How does a binder hold a surface that mixes helix, loop and strand, with nonpolar side chains lying beside charged ones? Covering the nonpolar atoms is favourable, but any polar group stripped of water needs a new partner. That is the problem posed by this site on nicotinamide-nucleotide amidohydrolase PncC from Microbulbifer, and our binder is a nanobody. All structures and binding outcomes here are computed, not measured.

Target sequence: MVDHGEITMLAQKLGEELGKRHWFATSAESCTGGAIAAAITTISGASNWFDGSIVSYADRIKHSVLGVDVKDLKQFGAVSEPVARQMACGVLAMMDANLSVAVSGIAGPNGGTEEKPVGTVWIAWAHAEGQEPVQIDARCFHFQGDRATVQAQAVVEAIKGMLAILDDHPV

Starting nanobody, our initial lead: QVQLQESGGGLVQAGGSLRLSCAASGSISSFNRMGWYRQAPGKQRELVAVIIYRRISYADSVKGRFTISRDNAKNTVYLQMDSLRPEDTAVYYCNAQTFGPGGEEYWGQGTQVTVSS

Computed backbone of the complex, before any changes:
């Protein structure tokens, strides 16, 4: 069972830190299905730092809406560093945000391979201020548990990574 | 009906500079995404630089040396390439895309850049 109290606490902290900086955040979600956005919108006043998110579940939508390269989708698959990075960059630009997170992974119970077993999740974060070039980081996680547990762990790590970026940008 | 035309490629010595241009013509007057890719012989095509809405992103291998810019009035994207290295030798492709469920992607024919040692 996923600890919704932790997710709410992280989302509340995220809103506080974004508000201090007058930053907006957004997300591009595949395997989490909108759960990051759901966590954010439980926080009163979220409209002051969040405008929206993209659930890019199908590869076609990753390409046509977020600009993910079709060649990378074919070559590396949707659950990959290049795809997650492009999702984060695309949604950051689309939403005109300061901070974005993208999640693409295999929540299970099916869809895993030997190279990418169930629980493999790529998370990417992008951020930019003013006219500076976008900075992008990505990490691969190997979560344990059933589909719901994998999804919830991905939400936790996505928000923690956004908070880590904010820690590097003091008020 | 949308056409992307690259120009500005050529032969240059290592350490030199080139400026690529890509003009878009046809029925679409603006793009959500314009950028540059490159492909060296026997290698995969890779992203070099992209403008998505108001945001710019670069491949790590070109940060600090290449600058992408856009002239919306001319519907043109540029790539200023400084401190060129032999490893930058490739065909450079212009790419443009409109976003949405019916979004469309377009590619130029490519322009050769050759950096001699």
């Amino acid at each position: 069972m996923v600890d919704h109290g932790e997710i709410t606490m992280l989302a509340q902290k995220l809103g506080e830190e974004l508000g201090k900086r007058h930053w907006f955040a957004t997300s591009a979600e595949s395997c989490t299905g909108g759960a990051i956005a759901a966590a954010i919108t439980t926080i009163s006043g979220a409209s002051n730092w969040f405008d929206g998110s993209i659930v890019s579940y199908a590869d076609r939508i990753k390409h046509s809406v977020l600009g993910v390269d079709v060649k990378d989708l074919k070559q590396f698959g949707a659950v990959s560093e290049p795809v997650a990075r492009q999702m984060a960059c695309g949604v950051l630009a689309m939403m005109d945000a300061n901070l974005s997170v993208a999640v693409s992974g295999i929540a299970g119970p099916n869809g895993g391979t030997e190279e990418k077993p169930v629980g493999t999740v790529w998370i990417a974060w992008a951020h930019a201020e003013g006219q500076e070039p976008v900075q992008i980081d990505a990490r691969c996680f190997h979560f344990q548990g059933d589909r719901a547990t994998v999804q919830a762990q991905a939400v936790v790590e996505a928000i923690k990574g956004m908070l880590a970026i904010l820690d590097d940008h003091p008020v | 009906q949308v056409q992307l035309q690259e120009s500005g490629g050529g032969l240059v010595q290592a350490g030199g500079s080139l400026r690529l241009s890509c003009a878009a013509s046809g029925s679409i007057s603006s793009f959500n995404r314009m950028g540059w890719y490159r492909q060296a012989p026997g290698k995969q095509r890779e992203l070099v630089a992209v403008i998505i809405y108001r945001r710019i992103s670069y491949a790590d291998s070109v940060k600090g040396r290449f600058t992408i810019s856009r002239d919306n009035a001319k519907n043109t994207v540029y790539l200023q390439m400084d401190s060129l290295r032999p490893e930058d030798t490739a065909v450079y492709y212009c790419n443009a895309q409109t976003f949405g469920p019916g979004g469309e992607e377009y590619w130029g024919q490519g322009t050769q850049v050759t950096v001699s040692s």

Residues are numbered sequentially along each chain, not by an antibody scheme.

## Round 1: Q97R

Is Q97R, in CDR3, a gain-of-affinity substitution?

Prediction: No, it greatly reduces affinity. The binder's Gln97 hydrogen-bonds to the backbone of target His63. Arginine is longer and charged, and may not fit these surroundings, but the variant has no reliable pose to inspect. The lead stands.

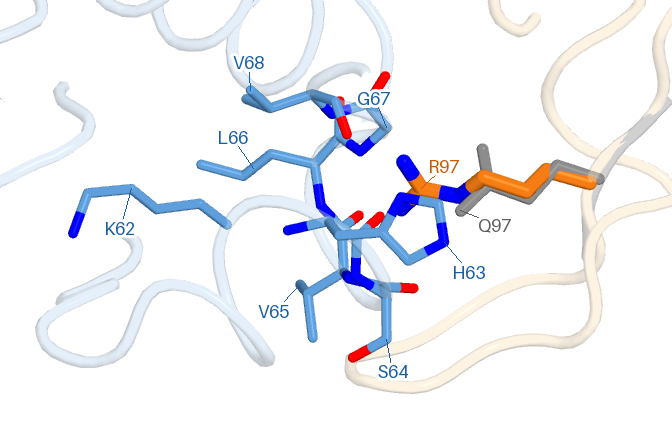
Q97R overlaid on the earlier pose near target His63 and Ser64, with the old side chain gray, the new one orange and target residues blue. Dashes in these pictures mark polar contacts in a single prediction; the description keeps to bonds found in a majority of the models.

## Round 2: F99L

Does F99L, in CDR3, sacrifice binding strength?

Prediction: No, strength improves greatly. The binder's Phe99 lies against target Val65, Leu66, Gly67 and Met94, whereas leucine keeps only Val65. Binder Glu105 gains a hydrogen bond to target His63, while Gly100 and Pro101 give up backbone bonds to target Ser64 and Arg60. Perhaps the smaller side chain lets the loop settle more comfortably. This becomes the current lead.

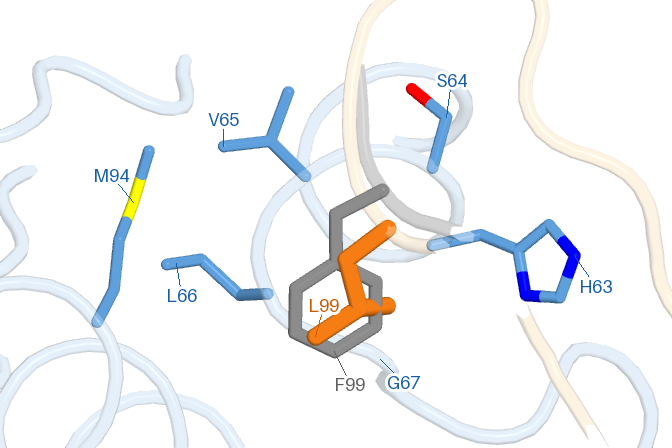
F99L beside target Val65, Leu66, Gly67 and Met94.

## Round 3: R54I and R55N

With R54I and R55N in CDR2, would the nanobody lose grip?

Prediction: Yes, its grip would loosen sharply. Binder Arg54 forms a salt bridge with target Asp96, and Arg55 hydrogen-bonds to the target backbone at Ala97 and Gly130. No dependable pose emerges. Removing both positive charges beside an aspartate is plausibly costly, though we cannot divide the blame.

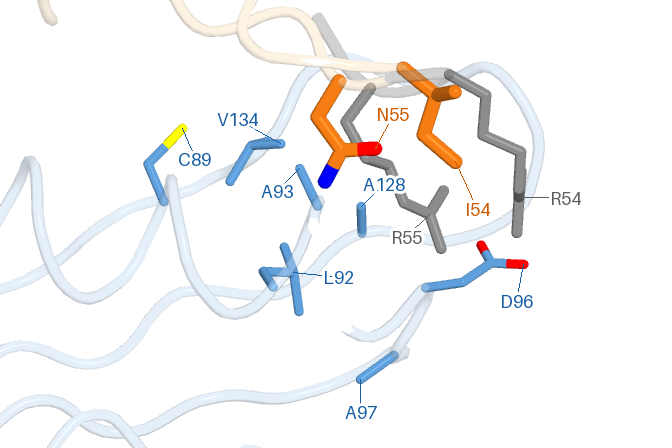
R54I and R55N near target Ala93, Asp96 and Ala97.

## Round 4: Y53H and L99K

How does a variant with Y53H and L99K bind compared with the current lead?

Prediction: Far more weakly, with no trustworthy pose. In the lead, binder Tyr53 covers target Ala93 and Met94, and Leu99 meets target Val65. Both substitutions bring polar groups to nonpolar partners, so either could be responsible.

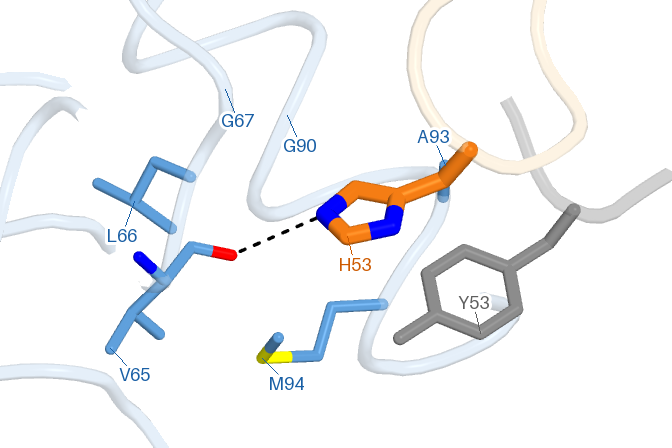
Y53H near target Ala93 and Met94.

## Round 5: Y53M

Is the Y53M variant going to bind worse?

Prediction: No, about equally. Methionine covers target Ala93 and Met94 as tyrosine does, suggesting that this CDR2 position needs nonpolar reach more than a ring. Binder Leu99 picks up target Met94, while Arg54 loses its hydrogen bond to the target's Gly130 backbone. The lead keeps tyrosine.

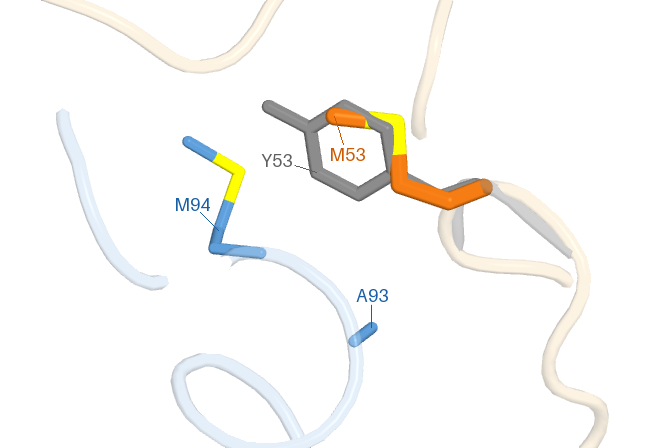
Y53M against target Ala93 and Met94.

## Round 6: R33Q, R55K and Q97H

Do R33Q, R55K and Q97H together gain affinity?

Prediction: No, they reduce it greatly. In CDR1, Gln33 only grazes target Gly67, where arginine rested. Binder Lys55 forms a salt bridge with target Asp96 but lacks arginine's backbone bonds to Ala97 and Gly130. Binder His97 touches target His63 without bonding to its backbone. The lost hydrogen bonds may matter, but no substitution is isolated.

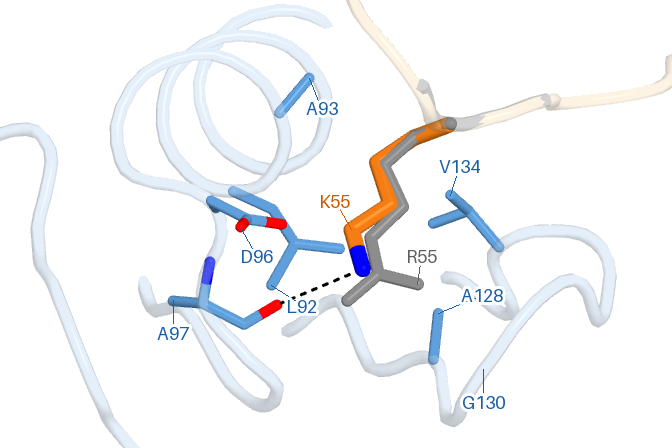
R55K among target Asp96, Ala97, Gly130 and Val134.

## Round 7: R54H, I56N and S57R

Do R54H, I56N and S57R, all in CDR2, sacrifice binding strength?

Prediction: Yes, a great deal, and the pose is unresolved. Binder Arg54 pairs with target Asp96, Ile56 bonds backbone to backbone with target Val134, and Ser57 brushes target Cys89, Val134 and Ile136. A bulky arginine at 57 might disturb that backbone pairing, though the other changes could contribute.

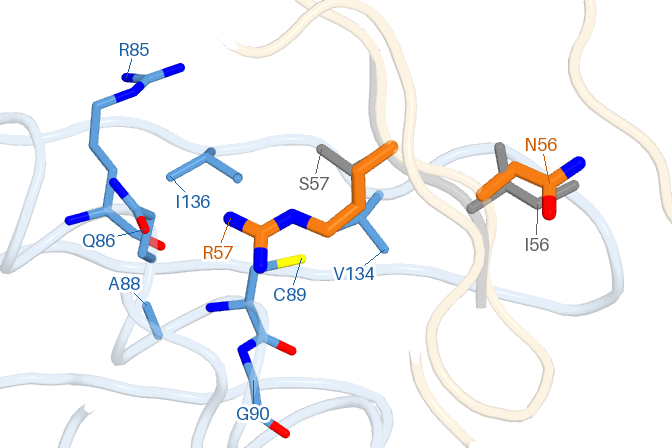
I56N and S57R overlaid on the earlier pose near target Cys89, Val134 and Ile136.

## Round 8: R55V

If the R55V variant were made, would it lose grip?

Prediction: Yes, its grip would loosen greatly. Valine still touches target Ala93 and Val134, but it misses Ala128 and cannot hydrogen-bond to the Ala97 and Gly130 backbone. Neighbouring binder Arg54 loses contacts too. This lone substitution suggests that arginine's length and hydrogen-bonding tip both count at position 55.

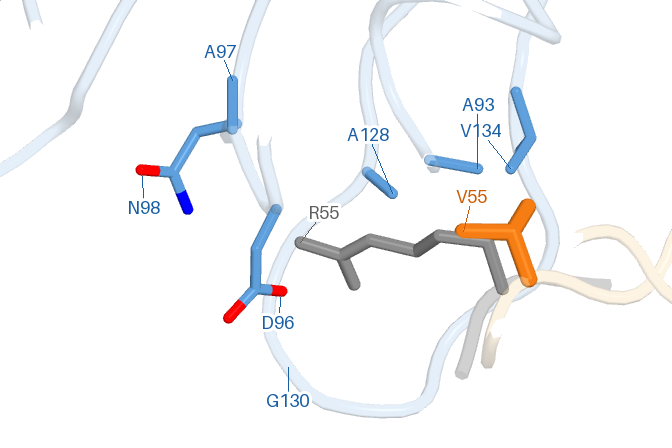
R55V near target Ala93, Ala97, Gly130 and Val134.

## Round 9: R54L and P101L

How does a variant with R54L and P101L compare with the current lead?

Prediction: It binds more tightly. Binder Leu54 gives up arginine's links to target Asp96 and Gly130 and finds no lasting partner. In CDR3, Leu101 skims target Arg60, Ile61, Ser64 and Val65, where proline had no stable contact. These contacts hardly explain the gain, but the salt bridge from position 54 appears dispensable. Both substitutions enter the lead.

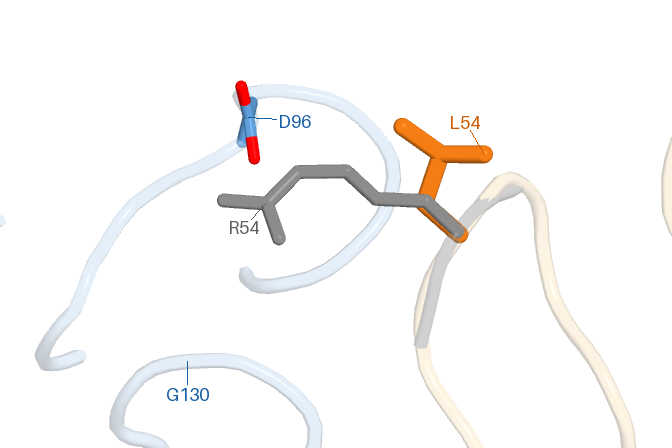
R54L near target Asp96 and Gly130.

## Round 10: Y53V and Q97T

Is a variant with Y53V and Q97T going to bind worse?

Prediction: Yes, far worse, and without a credible pose. Both replacements are short and branched near the backbone. Binder Val53 may fall short of target Ala93 and Met94, or Thr97 may miss the target's His63 backbone.

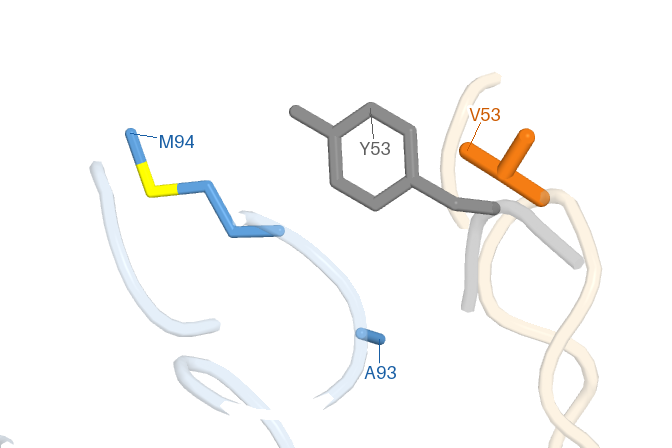
Y53V overlaid on the earlier pose near target Ala93 and Met94.

## Round 11: Q97R

Is Q97R a gain-of-affinity substitution now that the lead carries leucines at 54, 99 and 101?

Prediction: No, it again reduces affinity sharply. Glutamine's bond to the target's His63 backbone is traded for an uncertain pose. The leucines alone apparently do not accommodate arginine here.

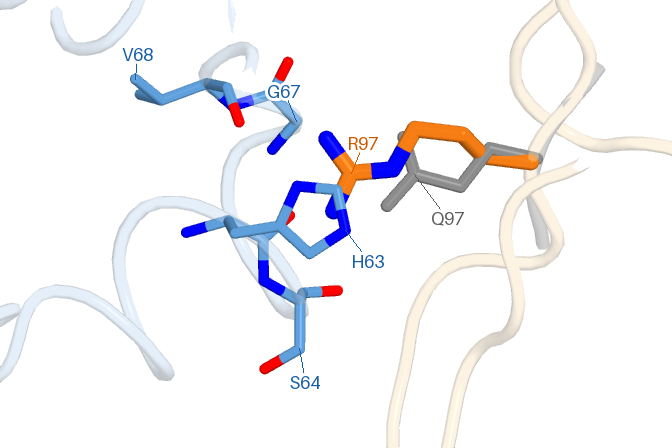
Q97R overlaid on the earlier pose near target His63, Ser64 and Gly67.

## Round 12: Y58K

Does Y58K, in CDR2, sacrifice binding strength?

Prediction: Yes, strength is sacrificed. Binder Tyr58 rests on target Pro133, which lysine scarcely reaches, and binder Arg33 also loses hold of target Gly67. A flat aromatic face probably suits the proline ring better than a flexible, charged chain does.

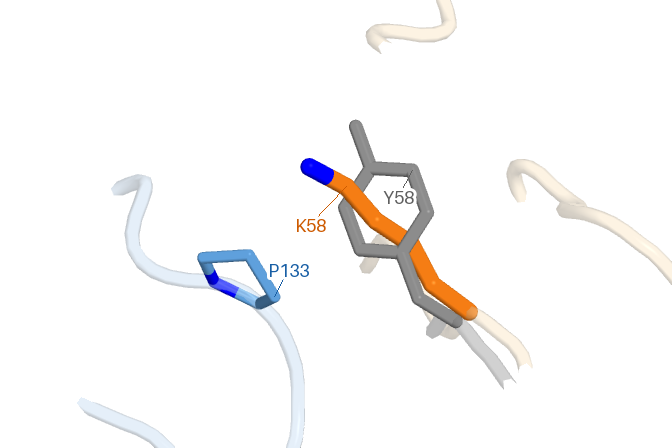
Y58K beside target Pro133.

## Round 13: I52M and G100T

With I52M and G100T, would the nanobody lose grip?

Prediction: Yes, its grip would loosen drastically, leaving no reliable pose. Binder Ile52 sits against target Cys89 and Ala93, and Gly100 bonds backbone to backbone with target Ser64. Threonine could restrict the CDR3 backbone, or methionine could fit poorly against the helix.

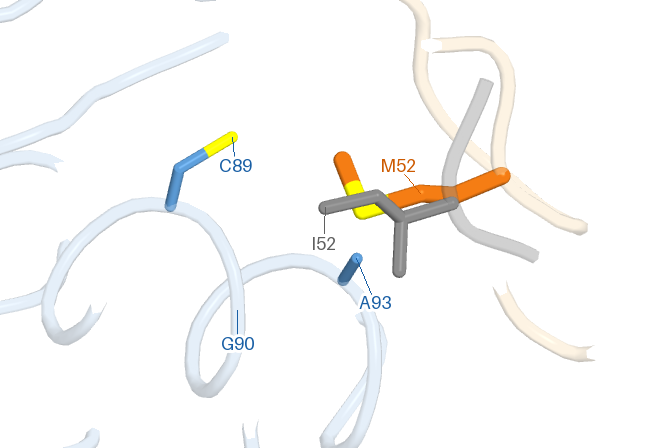
I52M overlaid on the earlier pose near target Cys89, Gly90 and Ala93.

## Round 14: R55E and L99I

How does a variant with R55E and L99I compare with the current lead?

Prediction: It binds much more weakly, and its placement is uncertain. In this lead, binder Arg55 adds a salt bridge with target Asp96 to its backbone bonds. Glutamate would face a like charge, a likely penalty. We cannot separate the effect of reshaping binder Leu99 beside target Val65.

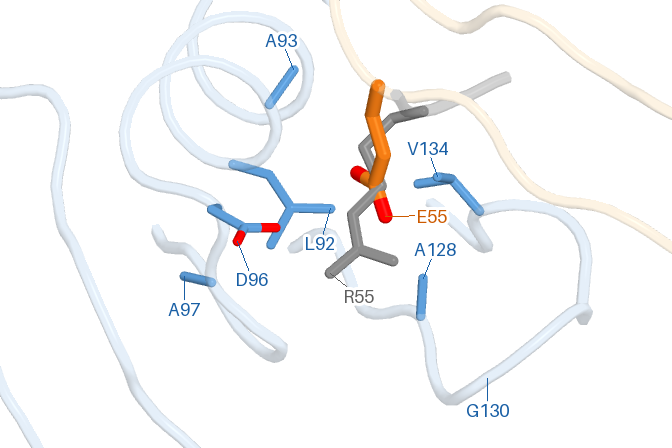
R55E near target Asp96, Ala97 and Gly130.

## Round 15: R33M, M34V and Q97R

Is a variant with R33M, M34V and Q97R going to bind worse?

Prediction: No, better. Binder Met33 stays against target Gly67 but loses arginine's backbone bond, and position 34 has no lasting target contact before or after. Binder Arg97 keeps the bond to target His63's backbone and adds hydrogen bonding and packing with that residue.

Why does arginine fare differently now? Removing Arg33 may relieve crowding or repulsion between positive charges, though Val34 could also help. All three substitutions join the lead.

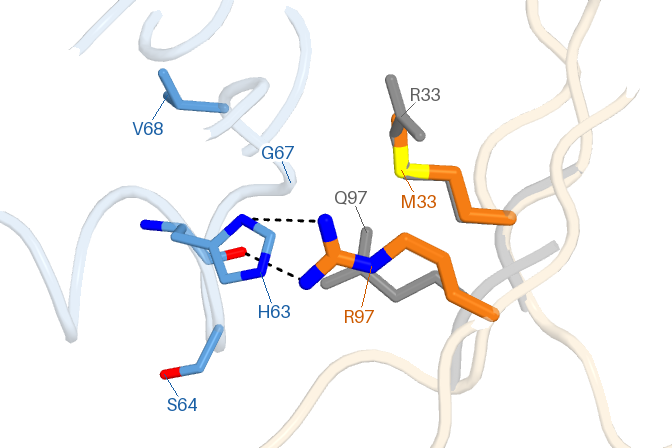
Q97R and R33M near target His63 and Gly67.

## Round 16: I52F

Is I52F, in CDR2, a gain-of-affinity substitution?

Prediction: No, it greatly reduces affinity. Binder Ile52 now touches only target Ala93, while phenylalanine also reaches Cys89 and Gly90. The extra contact does not pay, perhaps because the rigid ring crowds the helix.

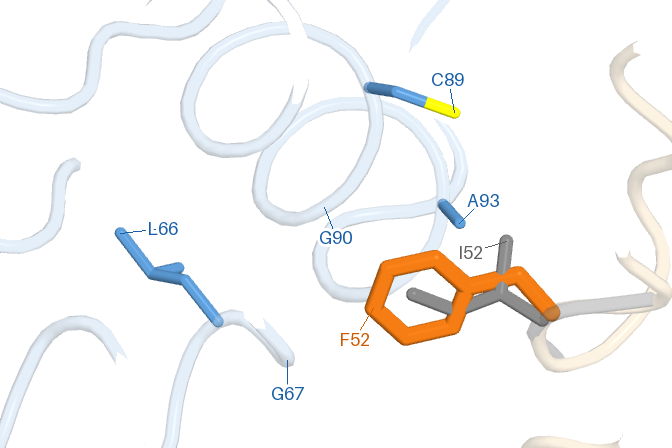
I52F against target Cys89, Gly90 and Ala93.

## Round 17: E104S

Does E104S, in CDR3, sacrifice binding strength?

Prediction: No, strength is roughly preserved. Neither side chain has a stable target contact, which may explain the tolerance, although binder Arg97 loses a hydrogen bond to target His63. The lead keeps glutamate.

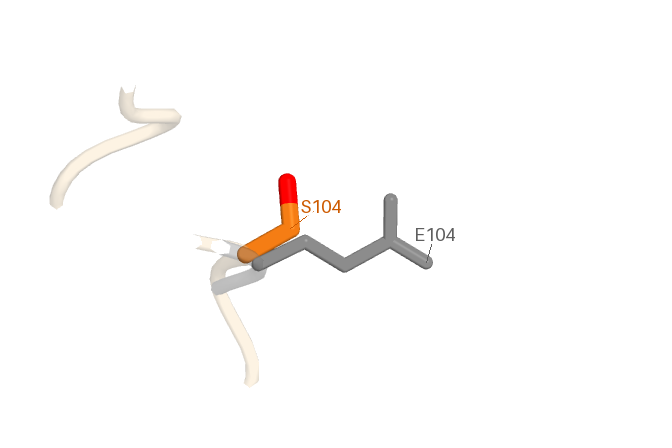
E104S, with no target residue close enough to draw.

## What does this target want?

The best design is the round 15 lead, carrying R33M, M34V, R54L, Q97R, F99L and P101L. It is predicted to bind far better than the start, with a confidently modelled interface.

Final sequence: QVQLQESGGGLVQAGGSLRLSCAASGSISSFNMVGWYRQAPGKQRELVAVIIYLRISYADSVKGRFTISRDNAKNTVYLQMDSLRPEDTAVYYCNARTLGLGGEEYWGQGTQVTVSS

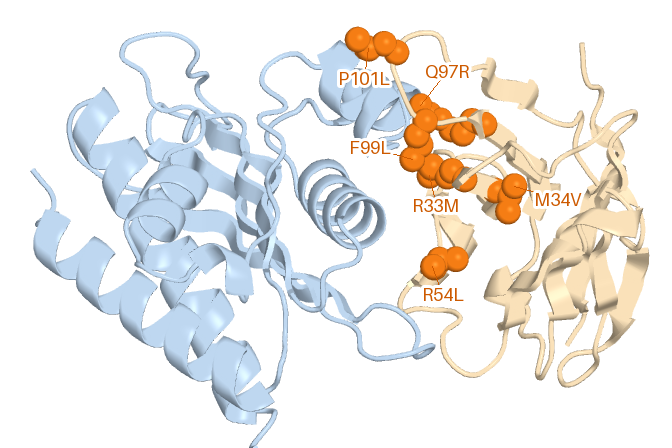
The final complex, with the target pale blue, the binder pale orange and side chains that differ from the start shown as orange spheres.

In CDR2, the predictions favor arginine at 55, reaching target Asp96 and the Ala97 and Gly130 backbone. Around it they favor isoleucine at 52 and tyrosine or methionine at 53 over target Ala93, backbone pairing from 56 to target Val134, and tyrosine at 58 on target Pro133.

In CDR3, they favor leucine over phenylalanine at 99 and a hydrogen-bond donor at 97 for target His63, with arginine succeeding only alongside binder Met33 and Val34. Binder Gly100 and Glu105 bond to target Ser64 and His63. Framework Arg45 and Asp60 form salt bridges with target Asp69 and Arg85, though neither is tested here.

The predictions argue against shortening the side chain at binder position 55 or reversing its charge, against a bulky ring at 52 or lysine at 58, and against assuming that more contact means tighter binding.